Student: The target is a bacterial DUF7689 domain-containing protein: MKDRFEKEVVSILPESIKIVELPPGEKHQYNCFAYALDLHDDIEPFKDGFVYSSFVKYLLDKNELEKISEMPQKGDIVLYWNGNDLKHAGKVIDGDIVISKWSGGPLLEHSLLHVPVEYGDRIEYYRILSVSKIKQTLEQHKELNQP

The starting minibinder is: RPKYYIYAAYDPTDDDADALRLLVLWLIIRKYFGGDGDDPPDDPDDPIDPDDVLYDLPGMELVKDKKGRIVLRMDDEDITDEQIDALLDLARQQ

Predicted structure:
Amino acid sequence: MKDRFEKEVVSILPESIKIVELPPGEKHQYNCFAYALDLHDDIEPFKDGFVYSSFVKYLLDKNELEKISEMPQKGDIVLYWNGNDLKHAGKVIDGDIVISKWSGGPLLEHSLLHVPVEYGDRIEYYRILSVSKIKQTLEQHKELNQP
Amino acid sequence: RPKYYIYAAYDPTDDDADALRLLVLWLIIRKYFGGDGDDPPDDPDDPIDPDDVLYDLPGMELVKDKKGRIVLRMDDEDITDEQIDALLDLARQQ
Repeated sequence: MKDRFEKEVVSILPESIKIVELPPGEKHQYNCFAYALDLHDDIEPFKDGFVYSSFVKYLLDKNELEKISEMPQKGDIVLYWNGNDLKHAGKVIDGDIVISKWSGGPLLEHSLLHVPVEYGDRIEYYRILSVSKIKQTLEQHKELNQP
Repeated sequence: RPKYYIYAAYDPTDDDADALRLLVLWLIIRKYFGGDGDDPPDDPDDPIDPDDVLYDLPGMELVKDKKGRIVLRMDDEDITDEQIDALLDLARQQ
């Protein structure tokens, strides 16, 4: 499907969605949470390159991400909640435009709510205080990063 | 017998063609690039009026719910490669 994605899927995308990065090869798979936390370039701390919602929730409980109650800035994290389930994450680019990794697939630029319905519509914004500290927390608590 | 429902991303300004394209994009991502690929479709919350069938395809139907969202209704939980190909062909015709 990767080869078909570039040849057959890109041409049928909605005009409002832009490809930032085609789906990766097997060596560099990562998901929305890994991208949002700036962990996607360094996958050594976890086996499949995926950061699961359980780890993100742990960071929230430990206050390792600053909650933004006002206008978000470029680079801030957007979290998508479906009820109490954390379903998706991305990075704010400008106003309501987001870059997010859809599962292990493409990196897409899209409007805030132009996401699958299952990702939910309750939005929260956060700011990374220290990527190195998040990496340290992941190393020390690998068991918390489970599906 | 149970049916499986997959909802497109909803933007009230999207026309039916853009909604279909987003649904097909999401289905491809889930099937070929998802982790374990075992996220089930949500249980149906909204009744689907049978008169709103947009397309009837092998083992699946594209319908419109009461909120105007494009929904894929499937006989089987897992979508096949042949069904993906049919949806790609449909999206190209739009």

Every structure and binding outcome here is predicted, and none is measured.

Can a variant with the binder's Asp14 to Glu and Arg30 to Gln out-bind the start?

Tutor: No, the prediction is a tie, so the start remains the running best. Position 14 loses its hydrogen bond to target His114, and position 30 its salt bridge to target Glu118. New contacts with target Phe5 and Ser103 may compensate.

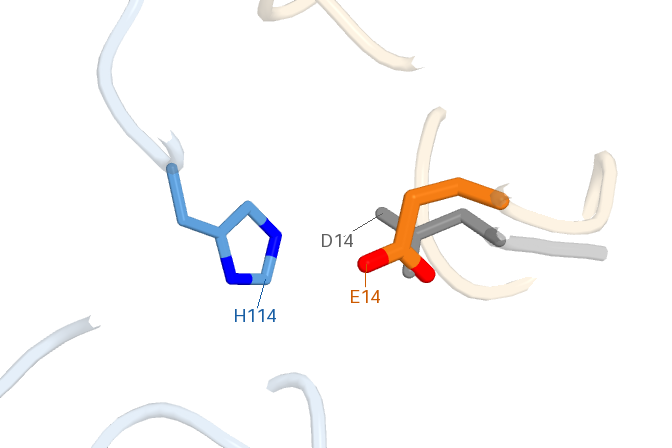
Asp14 to Glu beside His114, with the old side chain gray, the new one orange and target residues blue. Throughout, dashed lines are the polar contacts of just the one model drawn; a bond that most other predictions lack is treated as absent in the text.

Student: True or false: with Tyr32 to His and Phe33 to Leu, the binder no longer binds as well as the running best.

Tutor: True, it is predicted to bind less well. His32 still touches target Met1. However, Phe33 lies against target Met1, Lys2, Phe5, Pro23 and Gly105, with a backbone hydrogen bond to Gly104, whereas Leu33 only grazes Ser103 and Gly104.

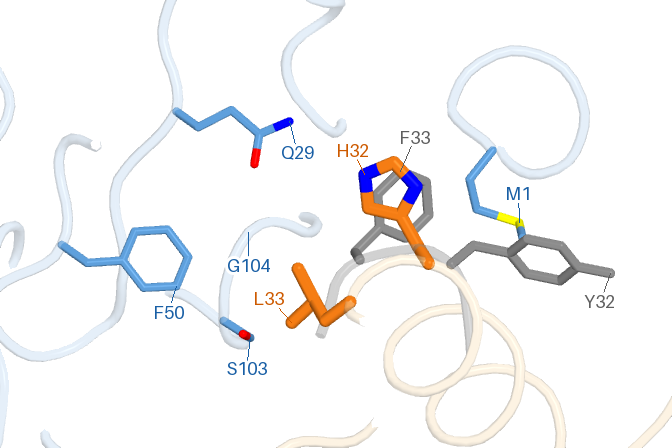
Tyr32 to His and Phe33 to Leu near target Met1, Ser103 and Gly104.

Student: Rate Ile29 to Thr with Phe33 to Leu.

Tutor: Harmful to predicted binding. Smaller, more polar Thr29 keeps target Trp102 but loses Pro106. Leu33 retains most of the ring's neighbors this time, though not the backbone bond. Both positions may need their hydrophobic bulk.

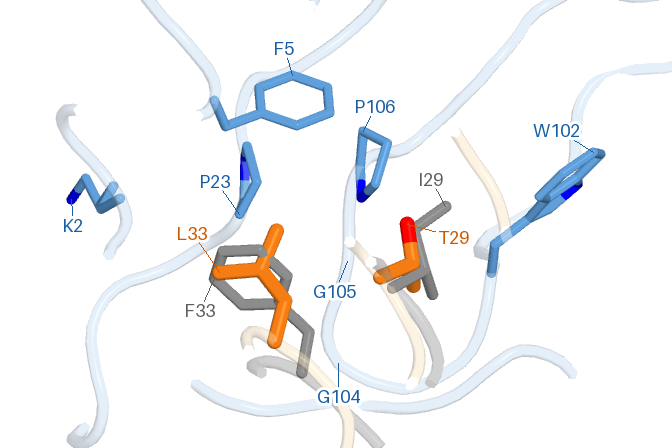
Ile29 to Thr and Phe33 to Leu near target Phe5, Trp102 and Pro106.

Student: Does Leu22 to Asn with Ile29 to Thr hurt binding?

Tutor: Yes, the model says it does. Asn22 leaves target Trp102 for Pro14 and a hydrogen bond to His114, while Thr29 keeps the old contacts. Burying two polar groups in a greasy area probably costs more than that bond repays.

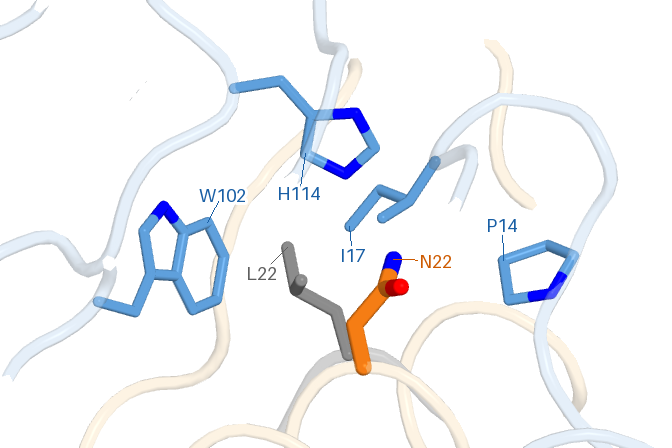
Leu22 to Asn near target Pro14, Trp102 and His114.

Student: How would binding shift with Ala9 to Pro and Leu22 to Phe?

Tutor: It is predicted to strengthen, making this the running best. Where Leu22 meets only target Trp102, Phe22 also reaches Pro14, Ile17, His114, Val115 and Pro116. Pro9 keeps target His114 but loses Val115. The ring seems to fill a hollow, though the changes' effects can't be separated.

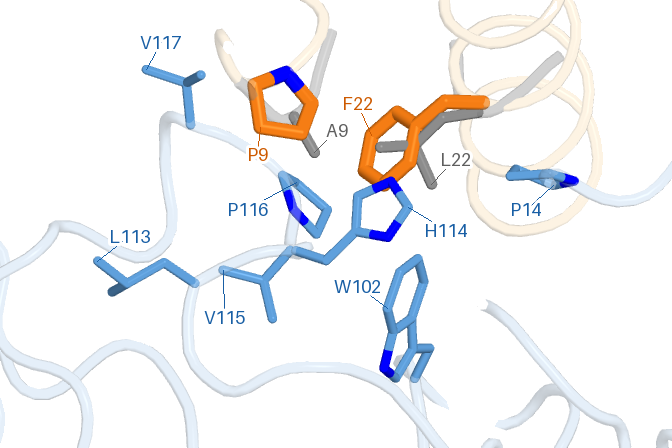
Ala9 to Pro and Leu22 to Phe near target Pro14, Trp102, His114 and Pro116.

Student: Can Arg21 to Glu, Leu25 to Val and Asp38 to His beat that?

Tutor: No, the prediction falls far short. Arg21 in the first helix lies along target Ile12, Leu13 and Pro14, which Glu21 largely abandons. Shorter Val25 trades target Phe5 and Ile17 for Val9 and Ile12, and His38 finds no lasting partner. The helix plausibly needs more reach.

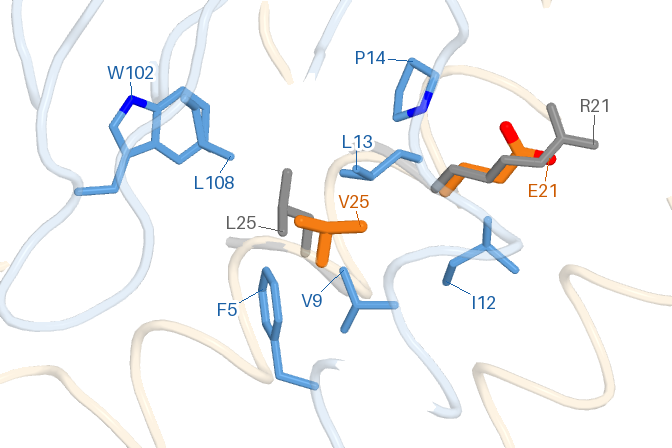
Arg21 to Glu and Leu25 to Val near target Phe5, Ile12, Leu13 and Pro14.

Student: True or false: Asp14 to Glu with Arg21 to Phe weakens binding.

Tutor: True, and greatly, by prediction. The complex can't be modelled reliably, so the new contacts are unknown. Glu14 appeared earlier in a tie, which casts suspicion on replacing flexible Arg21 with a rigid ring.

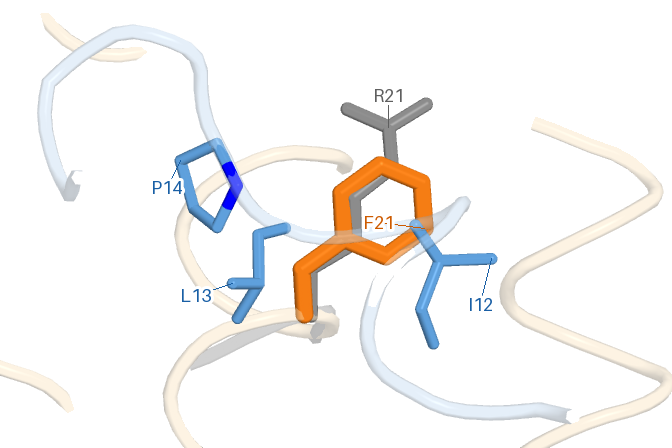
Arg21 to Phe near target Ile12, Leu13 and Pro14.

Student: Rate Leu25 to Ala, Tyr32 to Ile and Gly35 to Val.

Tutor: Very harmful, as computed. Ala25 gives up leucine's seat on target Phe5, Leu13 and Ile17, probably leaving a cavity. Ile32 adds target Arg4 to Met1, and Val35 makes a backbone hydrogen bond to target Ser103, without rescuing the variant.

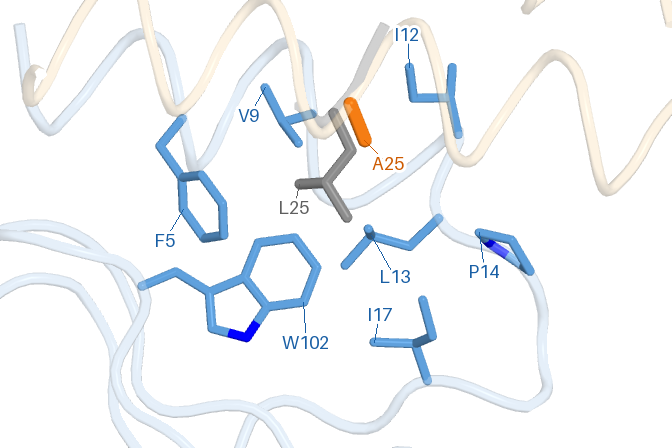
Leu25 to Ala near target Phe5, Leu13 and Ile17.

Student: Do Ala8 to Arg, Ile29 to Glu and Asp85 to Ser hurt?

Tutor: Yes, predicted binding drops sharply, and no trustworthy arrangement emerges. Ala8 hardly touches the target, but Glu29 would bring charge to its nonpolar Trp102 and Pro106, and Ser85 cannot keep the salt bridge to its Arg4. Either could be costly.

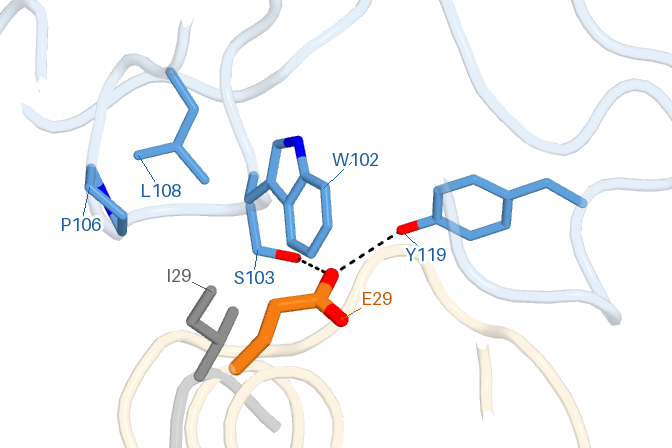
Ile29 to Glu near target Trp102, Pro106 and Leu108.

Student: How would binding shift with Ala8 to Ile and Arg21 to Gln?

Tutor: It is expected to weaken greatly. Position 8 still only brushes target Val117, and Gln21 keeps arginine's partners, so these contacts explain little. Nearby, binder Asp18 loses target Pro14 and its hydrogen bond to the Glu15 backbone.

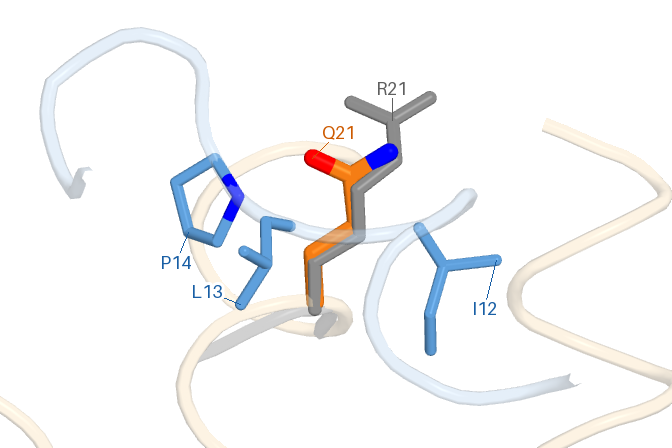
Arg21 to Gln near target Ile12, Leu13 and Pro14.

Student: Can Pro12 to Leu, Trp26 to Gln and Gly37 to Asp out-bind the running best?

Tutor: Yes, in the model, and all three carry forward. Leu12 gains contact with target His114. Gln26 sheds tryptophan's contacts with target Trp102, Glu118 and Tyr119, but keeps Pro116 and hydrogen-bonds to the Val117 backbone. Asp37 has no steady partner. A polar group may suit position 26, though no change is isolated.

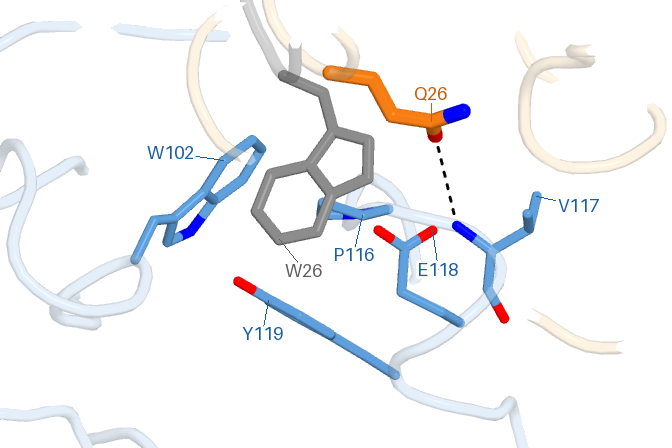
Trp26 to Gln near target Trp102, Pro116 and Val117.

Student: True or false: with Asp38 to Met and Pro41 to Arg, the binder binds less well.

Tutor: False, predicted binding improves, giving a new running best. Asp38 has no lasting contact, whereas Met38 settles onto target Trp102 and Pro116. Pro41 merely rests against target Glu118, but Arg41 forms a salt bridge with it. Binder Asp37 also pairs with target Lys87. The loop now seems to match both greasy and charged patches.

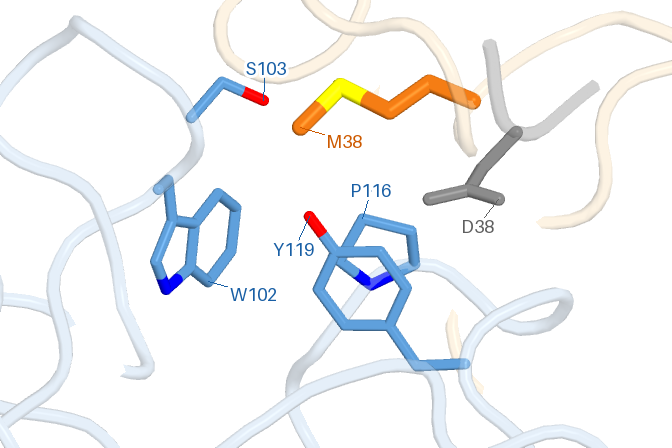
Asp38 to Met near target Trp102, Pro116 and Tyr119.

Student: Rate Asp11 to Glu, Leu25 to Phe and Ile28 to Ala.

Tutor: Harmful, according to the prediction. Phe25 touches more of the target, including Trp102 and Leu108, but Glu11 loses the hydrogen bond to target His114, and Ala28 loses target Met1. More neighbors at one position need not mean a better overall fit.

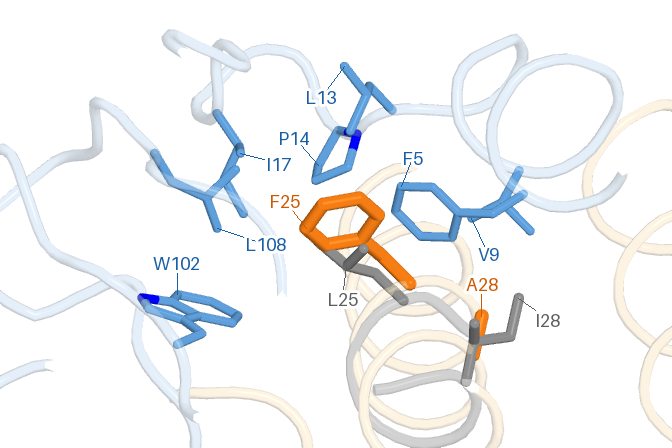
Leu25 to Phe and Ile28 to Ala near target Phe5, Val9 and Trp102.

Student: Do Tyr7 to Glu, Asp11 to Glu and Gln93 to Arg hurt?

Tutor: Yes, badly, in the model. Position 7 lets go of target Val117 and position 11 of target His114, while position 93 stays off the interface. That edge of the binder probably loses its anchors.

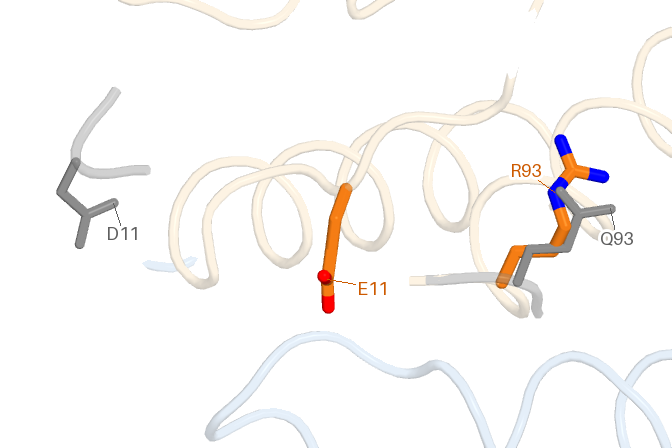
Asp11 to Glu and Gln93 to Arg, with no target residue close enough to draw.

Student: How would binding shift with Asp11 to Val, Arg21 to Gln and Gly35 to Ala?

Tutor: It is predicted to fall steeply. Val11 touches target Leu113 and His114 but loses the hydrogen bond. Gln21 and Ala35 keep the old contacts, yet backbone bonds from binder Phe33 and Gly34 to target Gly104 and Ser103 vanish, perhaps because the loop needs glycine's flexibility.

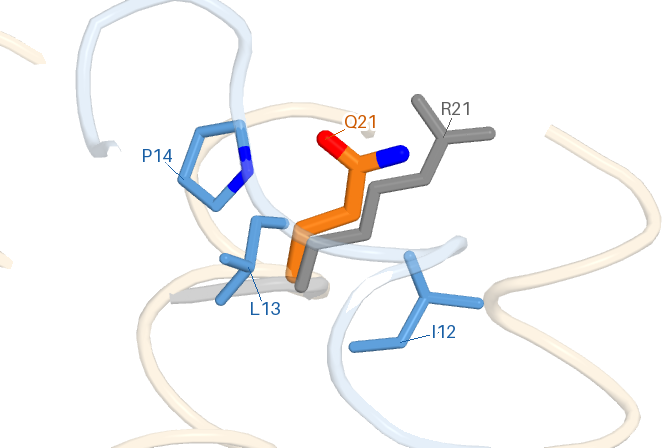
Arg21 to Gln beside target Ile12, Leu13 and Pro14.

Student: Can Tyr7 to Ile with Leu25 to Thr out-bind the running best?

Tutor: No, its computed binding is far weaker. Ile7 still meets target Val117, but Thr25 loses target Phe5 and Ile17, touching Val9 and Leu13. A short, polar side chain likely fits this hydrophobic patch poorly.

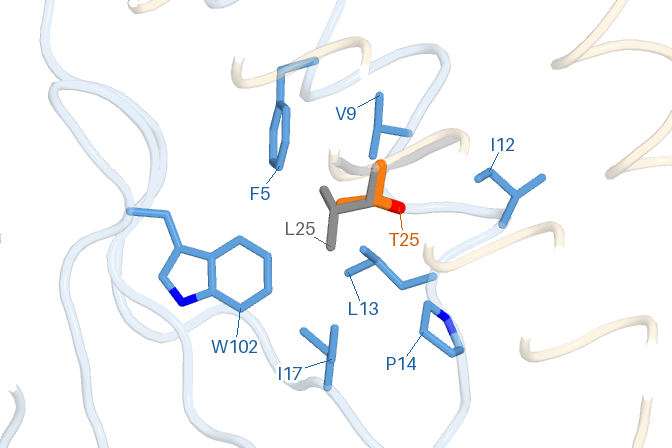
Leu25 to Thr near target Phe5, Val9, Leu13 and Ile17.

Student: True or false: Tyr32 to Arg with Gln83 to Asp weakens binding.

Tutor: True, the predicted loss is large. Arg32 leaves target Met1 for a salt bridge with Glu8, but sits close to the like-charged Arg4. Position 83 stays out of contact. The binder shifts, losing contacts at positions 7, 9 and 18, possibly to accommodate the new charge.

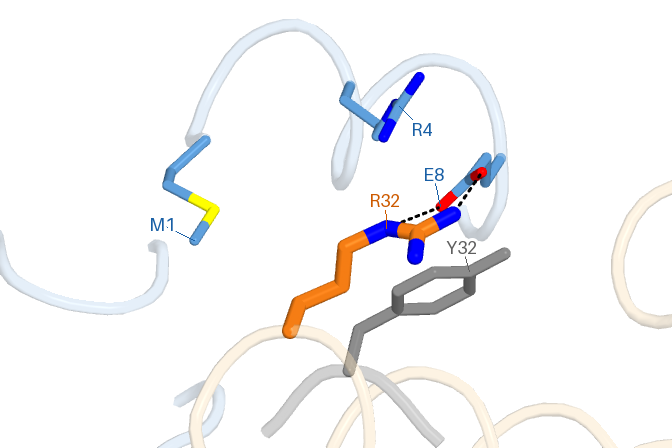
Tyr32 to Arg near target Met1, Arg4 and Glu8.

Student: Which design comes out best?

Tutor: The one carrying Pro9, Leu12, Phe22, Gln26, Asp37, Met38 and Arg41. It has a confidently modelled interface and is predicted to bind far better than the start: RPKYYIYAPYDLTDDDADALRFLVLQLIIRKYFGGDDMDPRDDPDDPIDPDDVLYDLPGMELVKDKKGRIVLRMDDEDITDEQIDALLDLARQQ

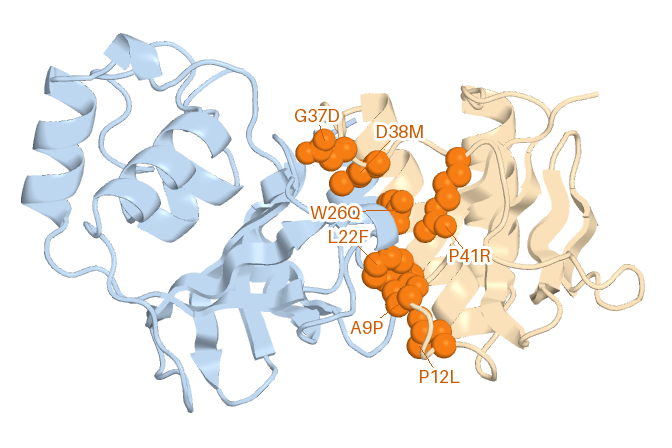
The final complex, with the target pale blue, the binder pale orange and changed side chains as orange spheres.

Student: So what does this target want from a binder?

Tutor: The predictions favor a hydrophobic center. Binder Phe22, Ile29 and Met38 gather around target Trp102, while Leu25, Ile28 and Phe33 cover target Phe5 and its neighbors. Long Arg21 lies along target Ile12 to Pro14, Tyr32 covers target Met1, and Tyr7 meets target Val117.

Around that center, they favor matched polar partners: binder Asp11 with target His114, Asp37 with Lys87, Arg41 with Glu118, Asp85 with Arg4, and Arg92 with Glu8.

They disfavor shrinking or adding polarity at binder positions 22, 25, 29 and 33, and putting positive charge at position 32 beside target Arg4. Every variant replacing Asp11, Arg21, Leu25 or Tyr32 also fares worse. Since the changes always come in groups, these preferences remain inferences.